# Designing a minibinder against a Paenibacillaceae zinc ribbon domain-containing protein

Target, a zinc ribbon domain-containing protein from Paenibacillaceae: MSLIDKIKSGVSEAGQKAKIVVEVNKLRIVNVSKQSEINSLYKQIGEKVTQYVDQSVALEASLFARELEQIDMLKFEIEQNNHQINNLNDEKTCPHCKHDNAFDARVCTQCHAPFPIHDVPNIDNSNNRVELLDENNKLDKKE

Starting binder: DEEIIKGLDEITSYKRELISQMRKLMNDEDSEDQKRLYREEMTDFTDQFTRILREFRRLLREEEREERQ

In silico complex, binder last:
Amino acid sequence: MSLIDKIKSGVSEAGQKAKIVVEVNKLRIVNVSKQSEINSLYKQIGEKVTQYVDQSVALEASLFARELEQIDMLKFEIEQNNHQINNLNDEKTCPHCKHDNAFDARVCTQCHAPFPIHDVPNIDNSNNRVELLDENNKLDKKE
Amino acid sequence: DEEIIKGLDEITSYKRELISQMRKLMNDEDSEDQKRLYREEMTDFTDQFTRILREFRRLLREEEREERQ
Repeated sequence: MSLIDKIKSGVSEAGQKAKIVVEVNKLRIVNVSKQSEINSLYKQIGEKVTQYVDQSVALEASLFARELEQIDMLKFEIEQNNHQINNLNDEKTCPHCKHDNAFDARVCTQCHAPFPIHDVPNIDNSNNRVELLDENNKLDKKE
Repeated sequence: DEEIIKGLDEITSYKRELISQMRKLMNDEDSEDQKRLYREEMTDFTDQFTRILREFRRLLREEEREERQ
């Protein structure tokens, strides 16, 4: 393999890494927007609480079922996006300090605890990642 | 190589689209705390992308020099 071929291979790898960085940051922006939706739902629950107290209505969870279900769904979606981000970055979480590390790391860069030996990197199919990003770009804000 | 340069141009265009989407979300957001989070993500993304672009340009200059030898 010639030196020029090595340089071309390195340029191709950098281009692929750039695509991954863009995809990861799309998911991060979606997560910020989903957290804003959760905060809006907390606000709606608080407004309902003050109304029910003013009307002398006994508070029970069924009065907030819609908001609580939506909050749970949004939290689940954020977690799924975080798993997808880890898959795209080919990363693993330190079992000792919970710091994210490169998949091929032998020790944690944060706490220096060793990882178990891992023979083969496992990379998920990337086709689903693009579809997920498209679905998550359409977000409405609530006040 | 022309194919690699075209790939870089496409990826740079995709970066511009993502930055535009981030600005739209930030401008529609009423909460200053949420706007700050969008700015932080945009800065982090821009820093990551700039480092990749520097490495990409360095490799292309190295390729051009090797072709002259």

All structures and binding outcomes here were computed predictions, not measurements.

## 1. Glu41→His

Glu41, on the binder's second helix, lay against target Arg28. With histidine there, the mutant outperformed the starting design in silico and became the parent sequence. His41 kept the arginine contact, while binder Leu37 reached target Val32. The glutamate had shown no salt bridge, so a ring may simply have been a better surface for the arginine to rest on.

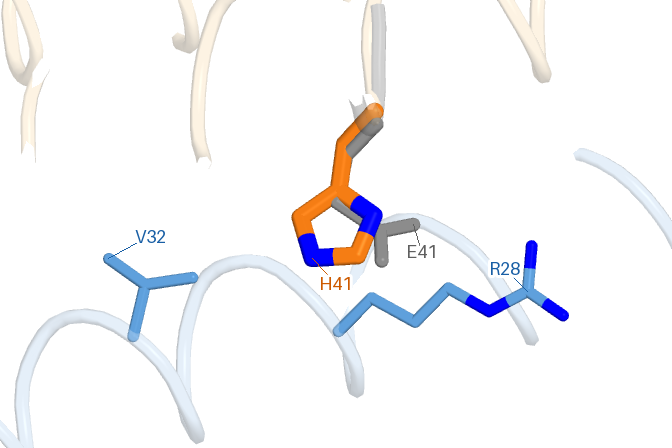
Glu41→His near target Arg28 and Val32, with the old side chain overlaid in gray, the new one in orange and target residues in blue. Dashes in these pictures mark polar contacts in a single prediction; the discussion ignores those that don't recur across predictions.

## 2. Tyr14→Asp

Tyr14, on the first helix, touched target Val22. The substitution outperformed the parent sequence in silico and was carried forward. Aspartate still reached Val22, suggesting that the large ring was unnecessary. Its charge may have suited nearby target Lys19, although no salt bridge appeared.

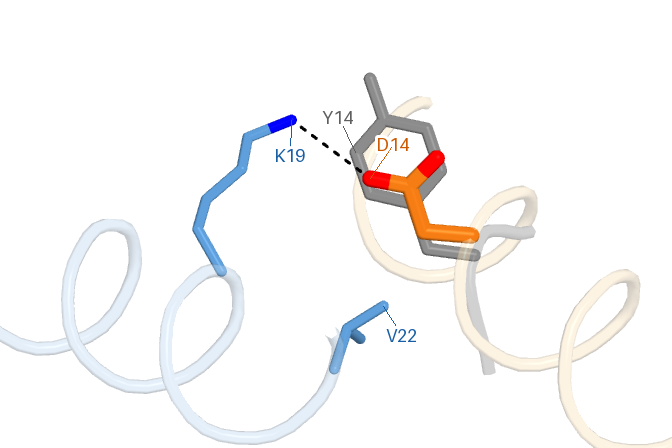
Tyr14→Asp beside target Lys19 and Val22.

## 3. Gln34→Thr, Ile52→Val, Leu59→Val

All three sat on the second helix. On the target, Gln34 hydrogen-bonded to Ser36 and the Val32 backbone, Ile52 covered Ala14, Lys17, Ala18 and Val21, and Leu59 met Ile7, Gly10 and Val11.

In silico this mutant matched the parent sequence, which stayed in place. Thr34 and Val59 only grazed the target, and Val52 retained just Lys17 and Ala18. The binder shifted and its Phe56 reached target Ala14, but the contacts did not explain why so much trimming cost so little.

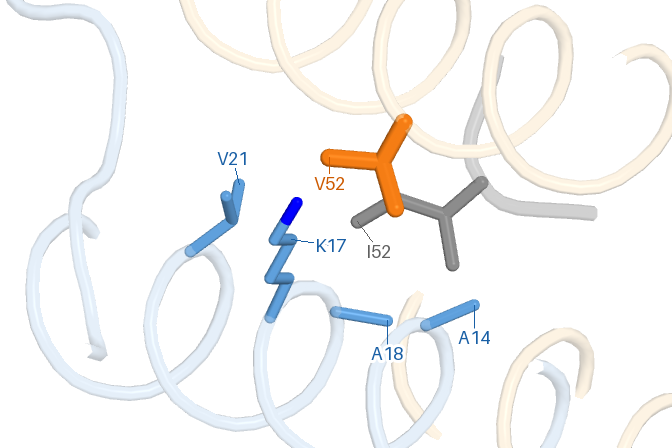
Ile52→Val among target Ala14, Lys17, Ala18 and Val21.

## 4. Gln48→Glu, Glu62→Met, Glu66→Leu

Along the second helix, Gln48 contacted target Val21, Glu62 target Ile7, and Glu66 target Leu3 and Ile4. The mutant came out level in silico and was not kept. Each new side chain retained its predecessor's partners. Methionine and leucine should suit this nonpolar patch, but a new charge beside Val21 may have cancelled any benefit.

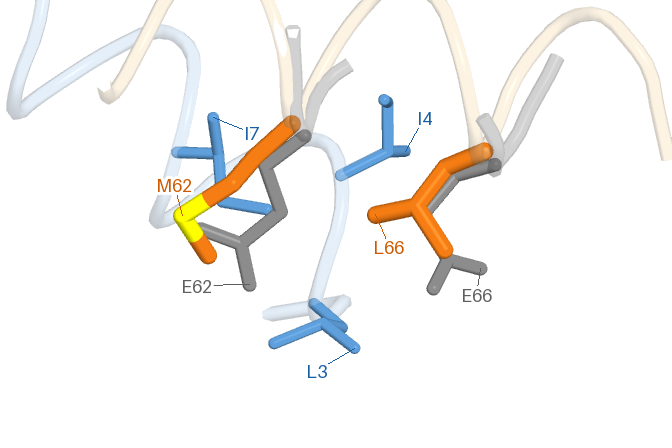
Glu66→Leu and Glu62→Met facing target Leu3, Ile4 and Ile7.

## 5. Phe49→Arg, Glu63→Asp

Phe49 only brushed target Ala18 and Val22, and Glu63, farther along the second helix, leaned on target Ile7. This pair underperformed badly in silico and was discarded. No reliable binding arrangement emerged. Arginine may have put charge where the binder needed a hydrophobic residue, though the shorter acid could also have contributed.

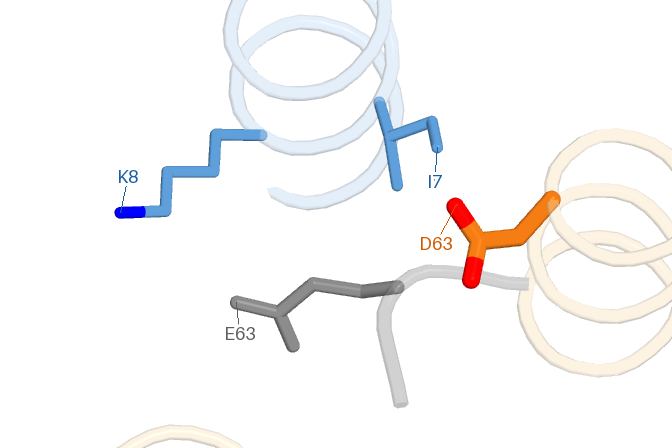
Glu63→Asp, superimposed on the parent sequence's pose, near target Ile7 and Lys8.

## 6. Gln48→Lys, Ile52→Met, Glu66→Asp

Gln48 and Ile52 shared target Val21, with Ile52 also spanning Ala14, Lys17 and Ala18. Glu66 met target Leu3 and Ile4. The mutant underperformed the parent sequence by a wide margin in silico and was dropped. Its placement on the target was uncertain. Lysine near an already basic stretch and flexible methionine at a central contact were plausible culprits, but no substitution was tested separately.

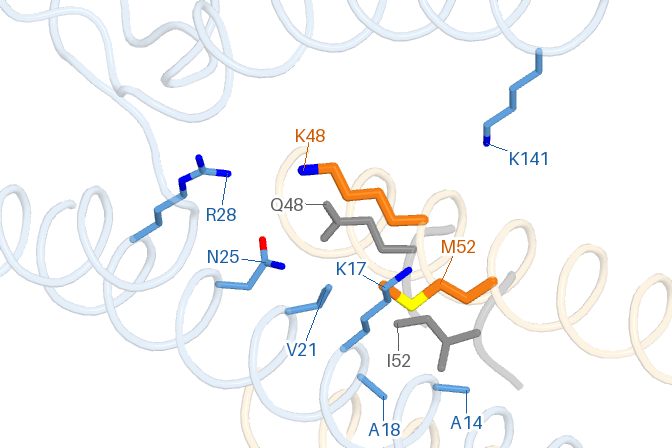
Ile52→Met and Gln48→Lys near target Lys17, Ala18, Val21 and Arg28.

## 7. Lys35→Ala

Lys35, early in the second helix, had no consistent partner on the target. Replacing it made no real difference in silico, so the parent sequence stood. Alanine made no steady contact either, as expected outside the interface.

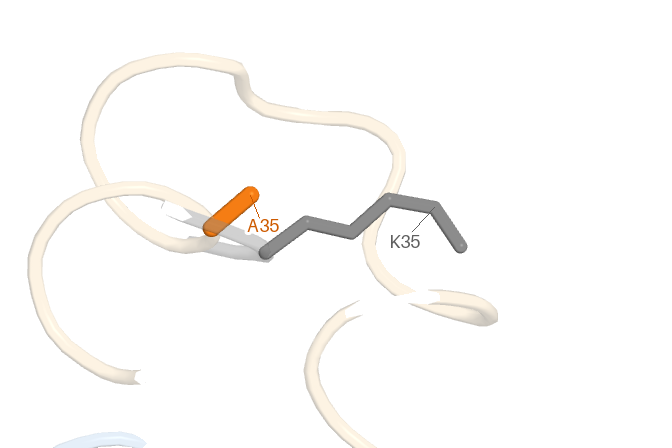
Lys35→Ala, with no target residue close enough to draw.

## 8. Met22→Tyr

Met22, on the first helix, rested against target Asn25 and Ile29. Tyrosine underperformed in silico and was not adopted. It kept both contacts and added a hydrogen bond to Asn25, but binder Gln34 lost both its hydrogen bonds and binder Tyr38 lost target Ile29. In this background, accommodating the ring may have disturbed the neighboring helix.

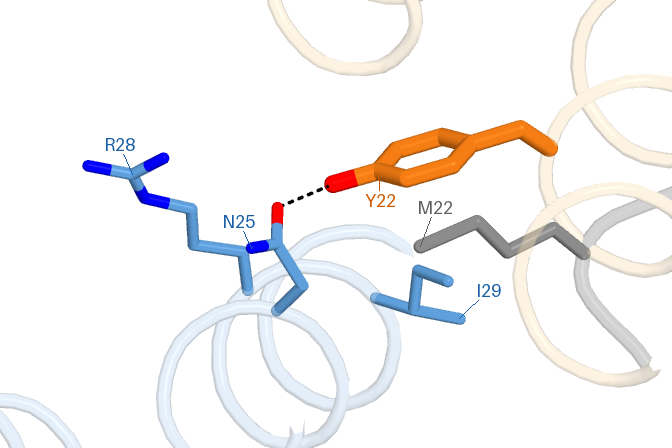
Met22→Tyr beside target Asn25, Arg28 and Ile29.

## 9. Tyr38→Trp, His41→Glu, Glu62→Met

On the second helix, Tyr38 covered target Ile29 and Val32, His41 met target Arg28, and Glu62 touched target Ile7. In silico the combination severely underperformed, leaving the parent sequence unchanged. The complex could not be modelled with confidence. Reversing the helpful first substitution probably hurt, and tryptophan may have been too bulky. Met62 had been tolerated in mutant 4, making it a weaker suspect.

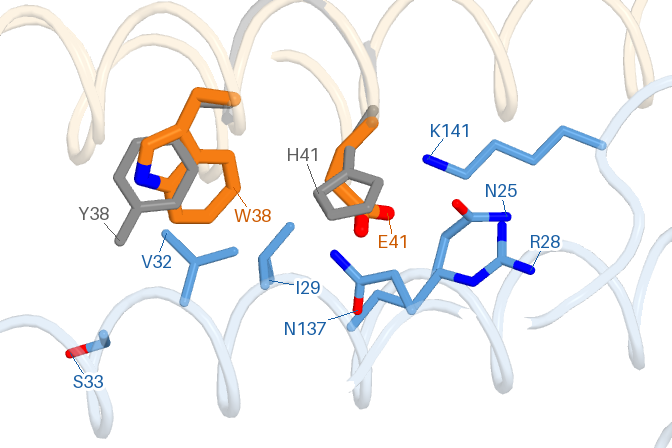
His41→Glu and Tyr38→Trp, superimposed on the parent sequence's pose, near target Arg28, Ile29 and Val32.

## 10. Ile4→Leu

Ile4, near the start of the first helix, contacted target Val11. The mutant tied with the parent sequence in silico and was set aside. Leucine made the same contact, so the branching of this hydrophobic side chain seemed unimportant.

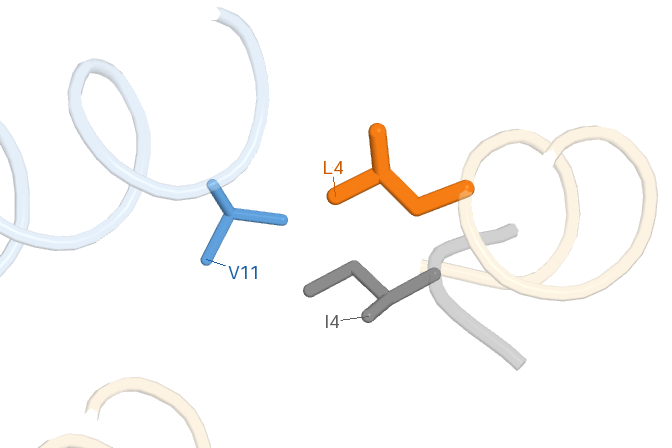
Ile4→Leu against target Val11.

## 11. Gln48→Glu

This substitution from mutant 4 returned alone, at the residue lying over target Val21. It underperformed in silico and was rejected. Glutamate still touched the valine, while binder Gln34 lost its hydrogen bond to target Ser36. Charge beside a nonpolar side chain was a likely cost, which the other substitutions in mutant 4 may have offset.

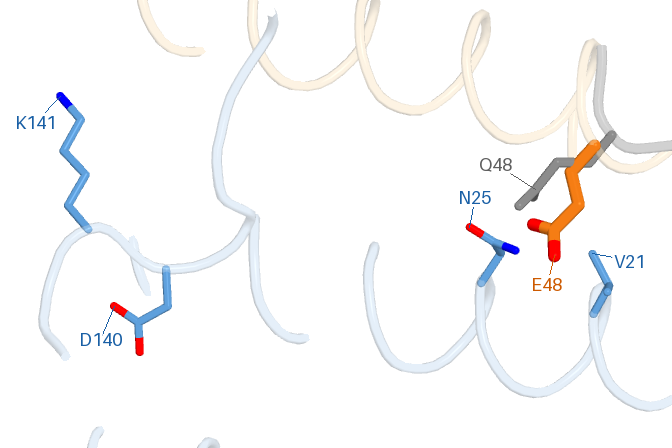
Gln48→Glu near target Val21 and Asn25.

## 12. Ile11→Phe, Leu37→Thr

Ile11, on the first helix, touched target Ala18, and Leu37, on the second, touched target Val32. Together the substitutions outperformed the parent sequence in silico and replaced it. Phe11 spanned both Ala18 and Val22 of the target, while Thr37 kept Val32. The ring plausibly filled space above the small alanine, though its effect was not isolated.

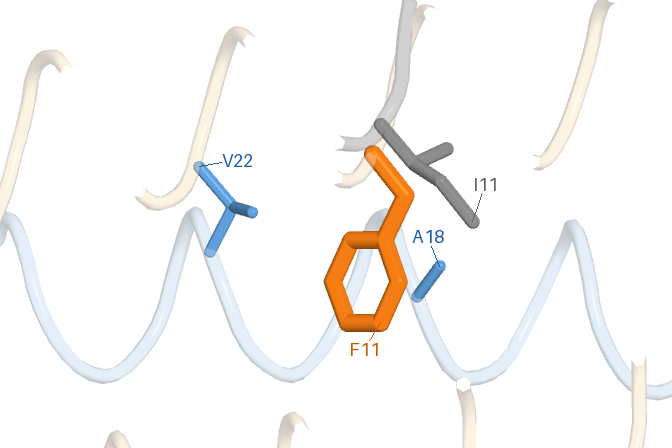
Ile11→Phe over target Ala18 and Val22, with the old binder overlaid.

## 13. Gln34→Asn, Tyr38→Ile, Glu66→Leu

Gln34 contacted target Gln35 and hydrogen-bonded to target Ser36 and the Val32 backbone. Tyr38 also met Val32, and Glu66 touched target Leu3. The resulting mutant outperformed in silico, becoming the next parent sequence.

In a shifted pose, Asn34 kept only Gln35, Ile38 held Val32, and Leu66 reached both Leu3 and Ile7. Binder Asp44 also formed a salt bridge with target Arg28. Matching aliphatic side chains to aliphatic patches may have helped, but the credit belonged to the set.

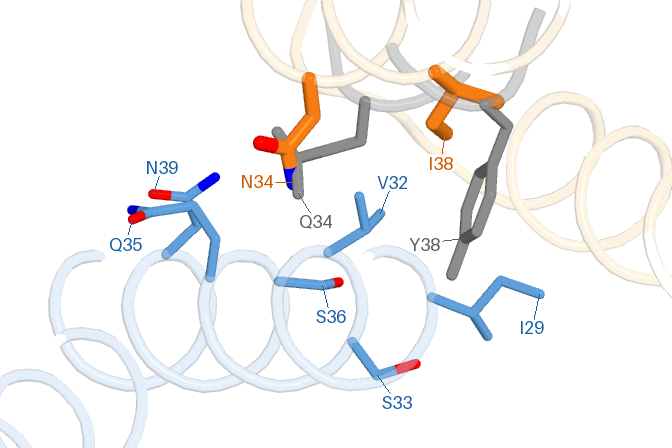
Gln34→Asn and Tyr38→Ile around target Val32, Gln35 and Ser36.

## 14. Gln48→Ala

Gln48 still lay against target Val21. Shortening it left performance essentially unchanged in silico, and the glutamine stayed. Alanine retained the contact, although the binder moved and its Asp44 salt bridge disappeared. Being uncharged seemed to matter more here than being long.

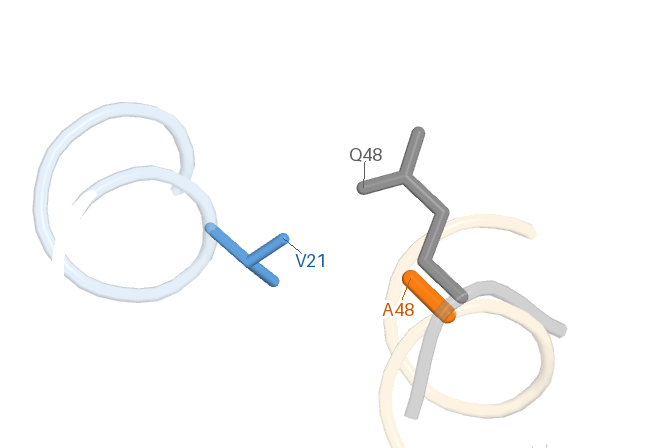
Gln48→Ala beside target Val21.

## 15. Asp14→Glu, Leu18→Phe, Leu25→Tyr

These first-helix residues faced the target: Asp14 at Val22, Leu18 at Val22, Lys26 and Ile29, and Leu25 at Ile29. The mutant heavily underperformed in silico and was abandoned. Glu14 kept Val22, but Phe18 now touched target Asn25 and Ile29, and Tyr25 moved to target Val32 and Ser33. Two rings in place of leucines may have pushed the helix out of position.

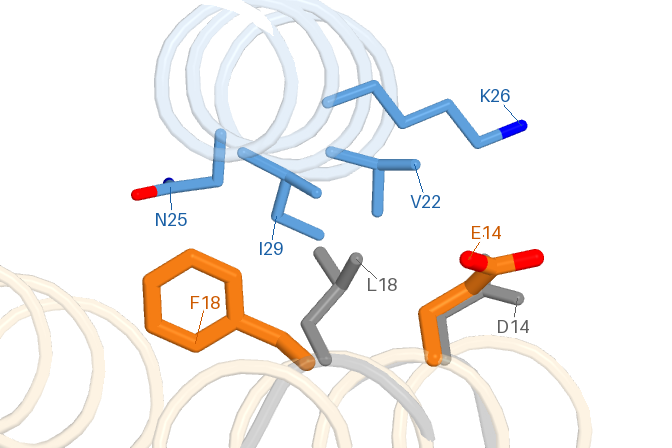
Leu18→Phe and Asp14→Glu near target Val22, Asn25, Lys26 and Ile29, with the old binder overlaid.

## 16. Met22→Tyr, Glu29→Asp, Glu40→Arg

Met22 contacted target Asn25 and Ile29, loop residue Glu29 hydrogen-bonded to target Ser36, and Glu40 on the second helix had no stable partner. This trio outperformed the parent sequence in silico and took its place.

Tyr22 again added a hydrogen bond to Asn25, Asp29 kept Ser36, and Arg40 stayed free. The pose shifted, losing the binder's Asp44 salt bridge. Unlike in mutant 8, the tyrosine now had smaller binder neighbors at positions 34 and 38, which may have made room. The accompanying substitutions could equally have supplied the gain.

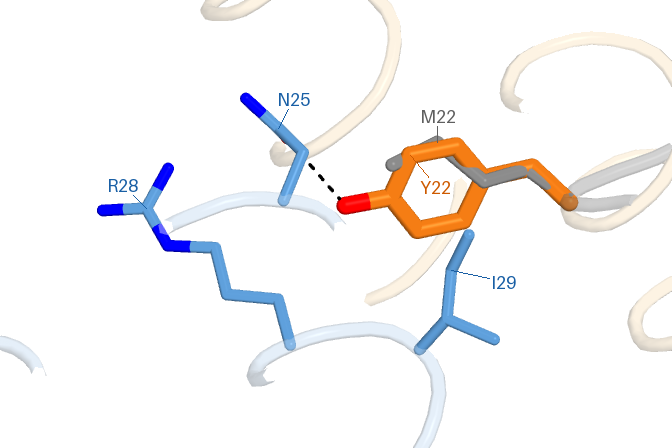
Met22→Tyr near target Asn25, Arg28 and Ile29, with the old binder overlaid.

## 17. Phe56→Leu

Phe56, on the second helix, touched target Ala14. Leucine performed comparably in silico and was not carried forward. With a shift in pose, it reached target Val11 as well as Ala14, suggesting that an aromatic ring was optional.

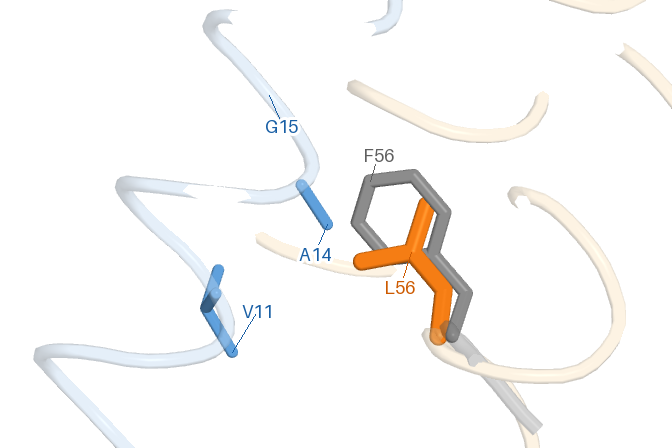
Phe56→Leu near target Val11, Ala14 and Gly15.

## The best design and what the predictions favored

Mutant 16 was the best overall, far outperforming the starting design in silico with a confidently predicted interface.

Final binder: DEEIIKGLDEFTSDKRELISQYRKLMNDDDSEDNKRTIRRHMTDFTDQFTRILREFRRLLREEERLERQ

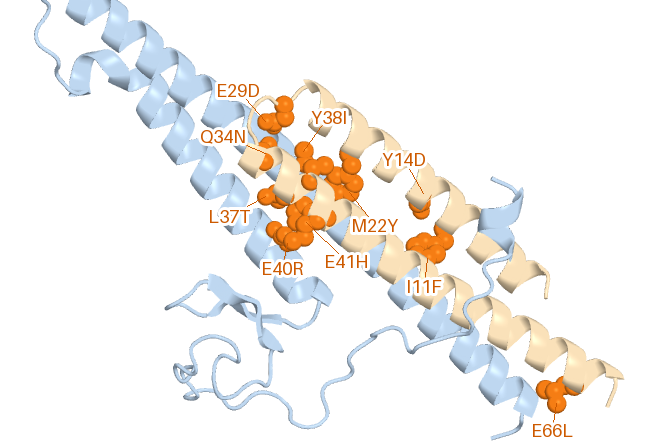
The final complex, with the target in pale blue, the binder in pale orange and side chains that differ from the start as orange spheres.

The predictions favored two binder helices covering a long, largely nonpolar helical face of the target. At one end, binder Leu66 covered target Leu3 and Ile7, while Ile4 and Leu59 met target Val11. In the middle, binder Phe11, Leu18, Phe45, Ile52 and Phe56 supplied hydrophobic contacts from target Ala14 to Ile29. Positions 4 and 56 also accepted leucine.

Polar contacts gathered toward the other end, where binder Tyr22, Asp29 and Asn34 hydrogen-bonded in the final model to target Asn25, Ser36 and the Val32 backbone, respectively. Compact Ile38 sat beside target Val32. Single substitutions supported histidine over glutamate at binder position 41, aspartate over tyrosine at 14, and an uncharged residue at 48.

The predictions argued against glutamate at 48 and against Tyr22 alone in the earlier, bulkier surroundings. Arg49, Lys48, Met52, Trp38, Phe18 and Tyr25 were also worth avoiding on the binder, though the evidence against each came only from combinations.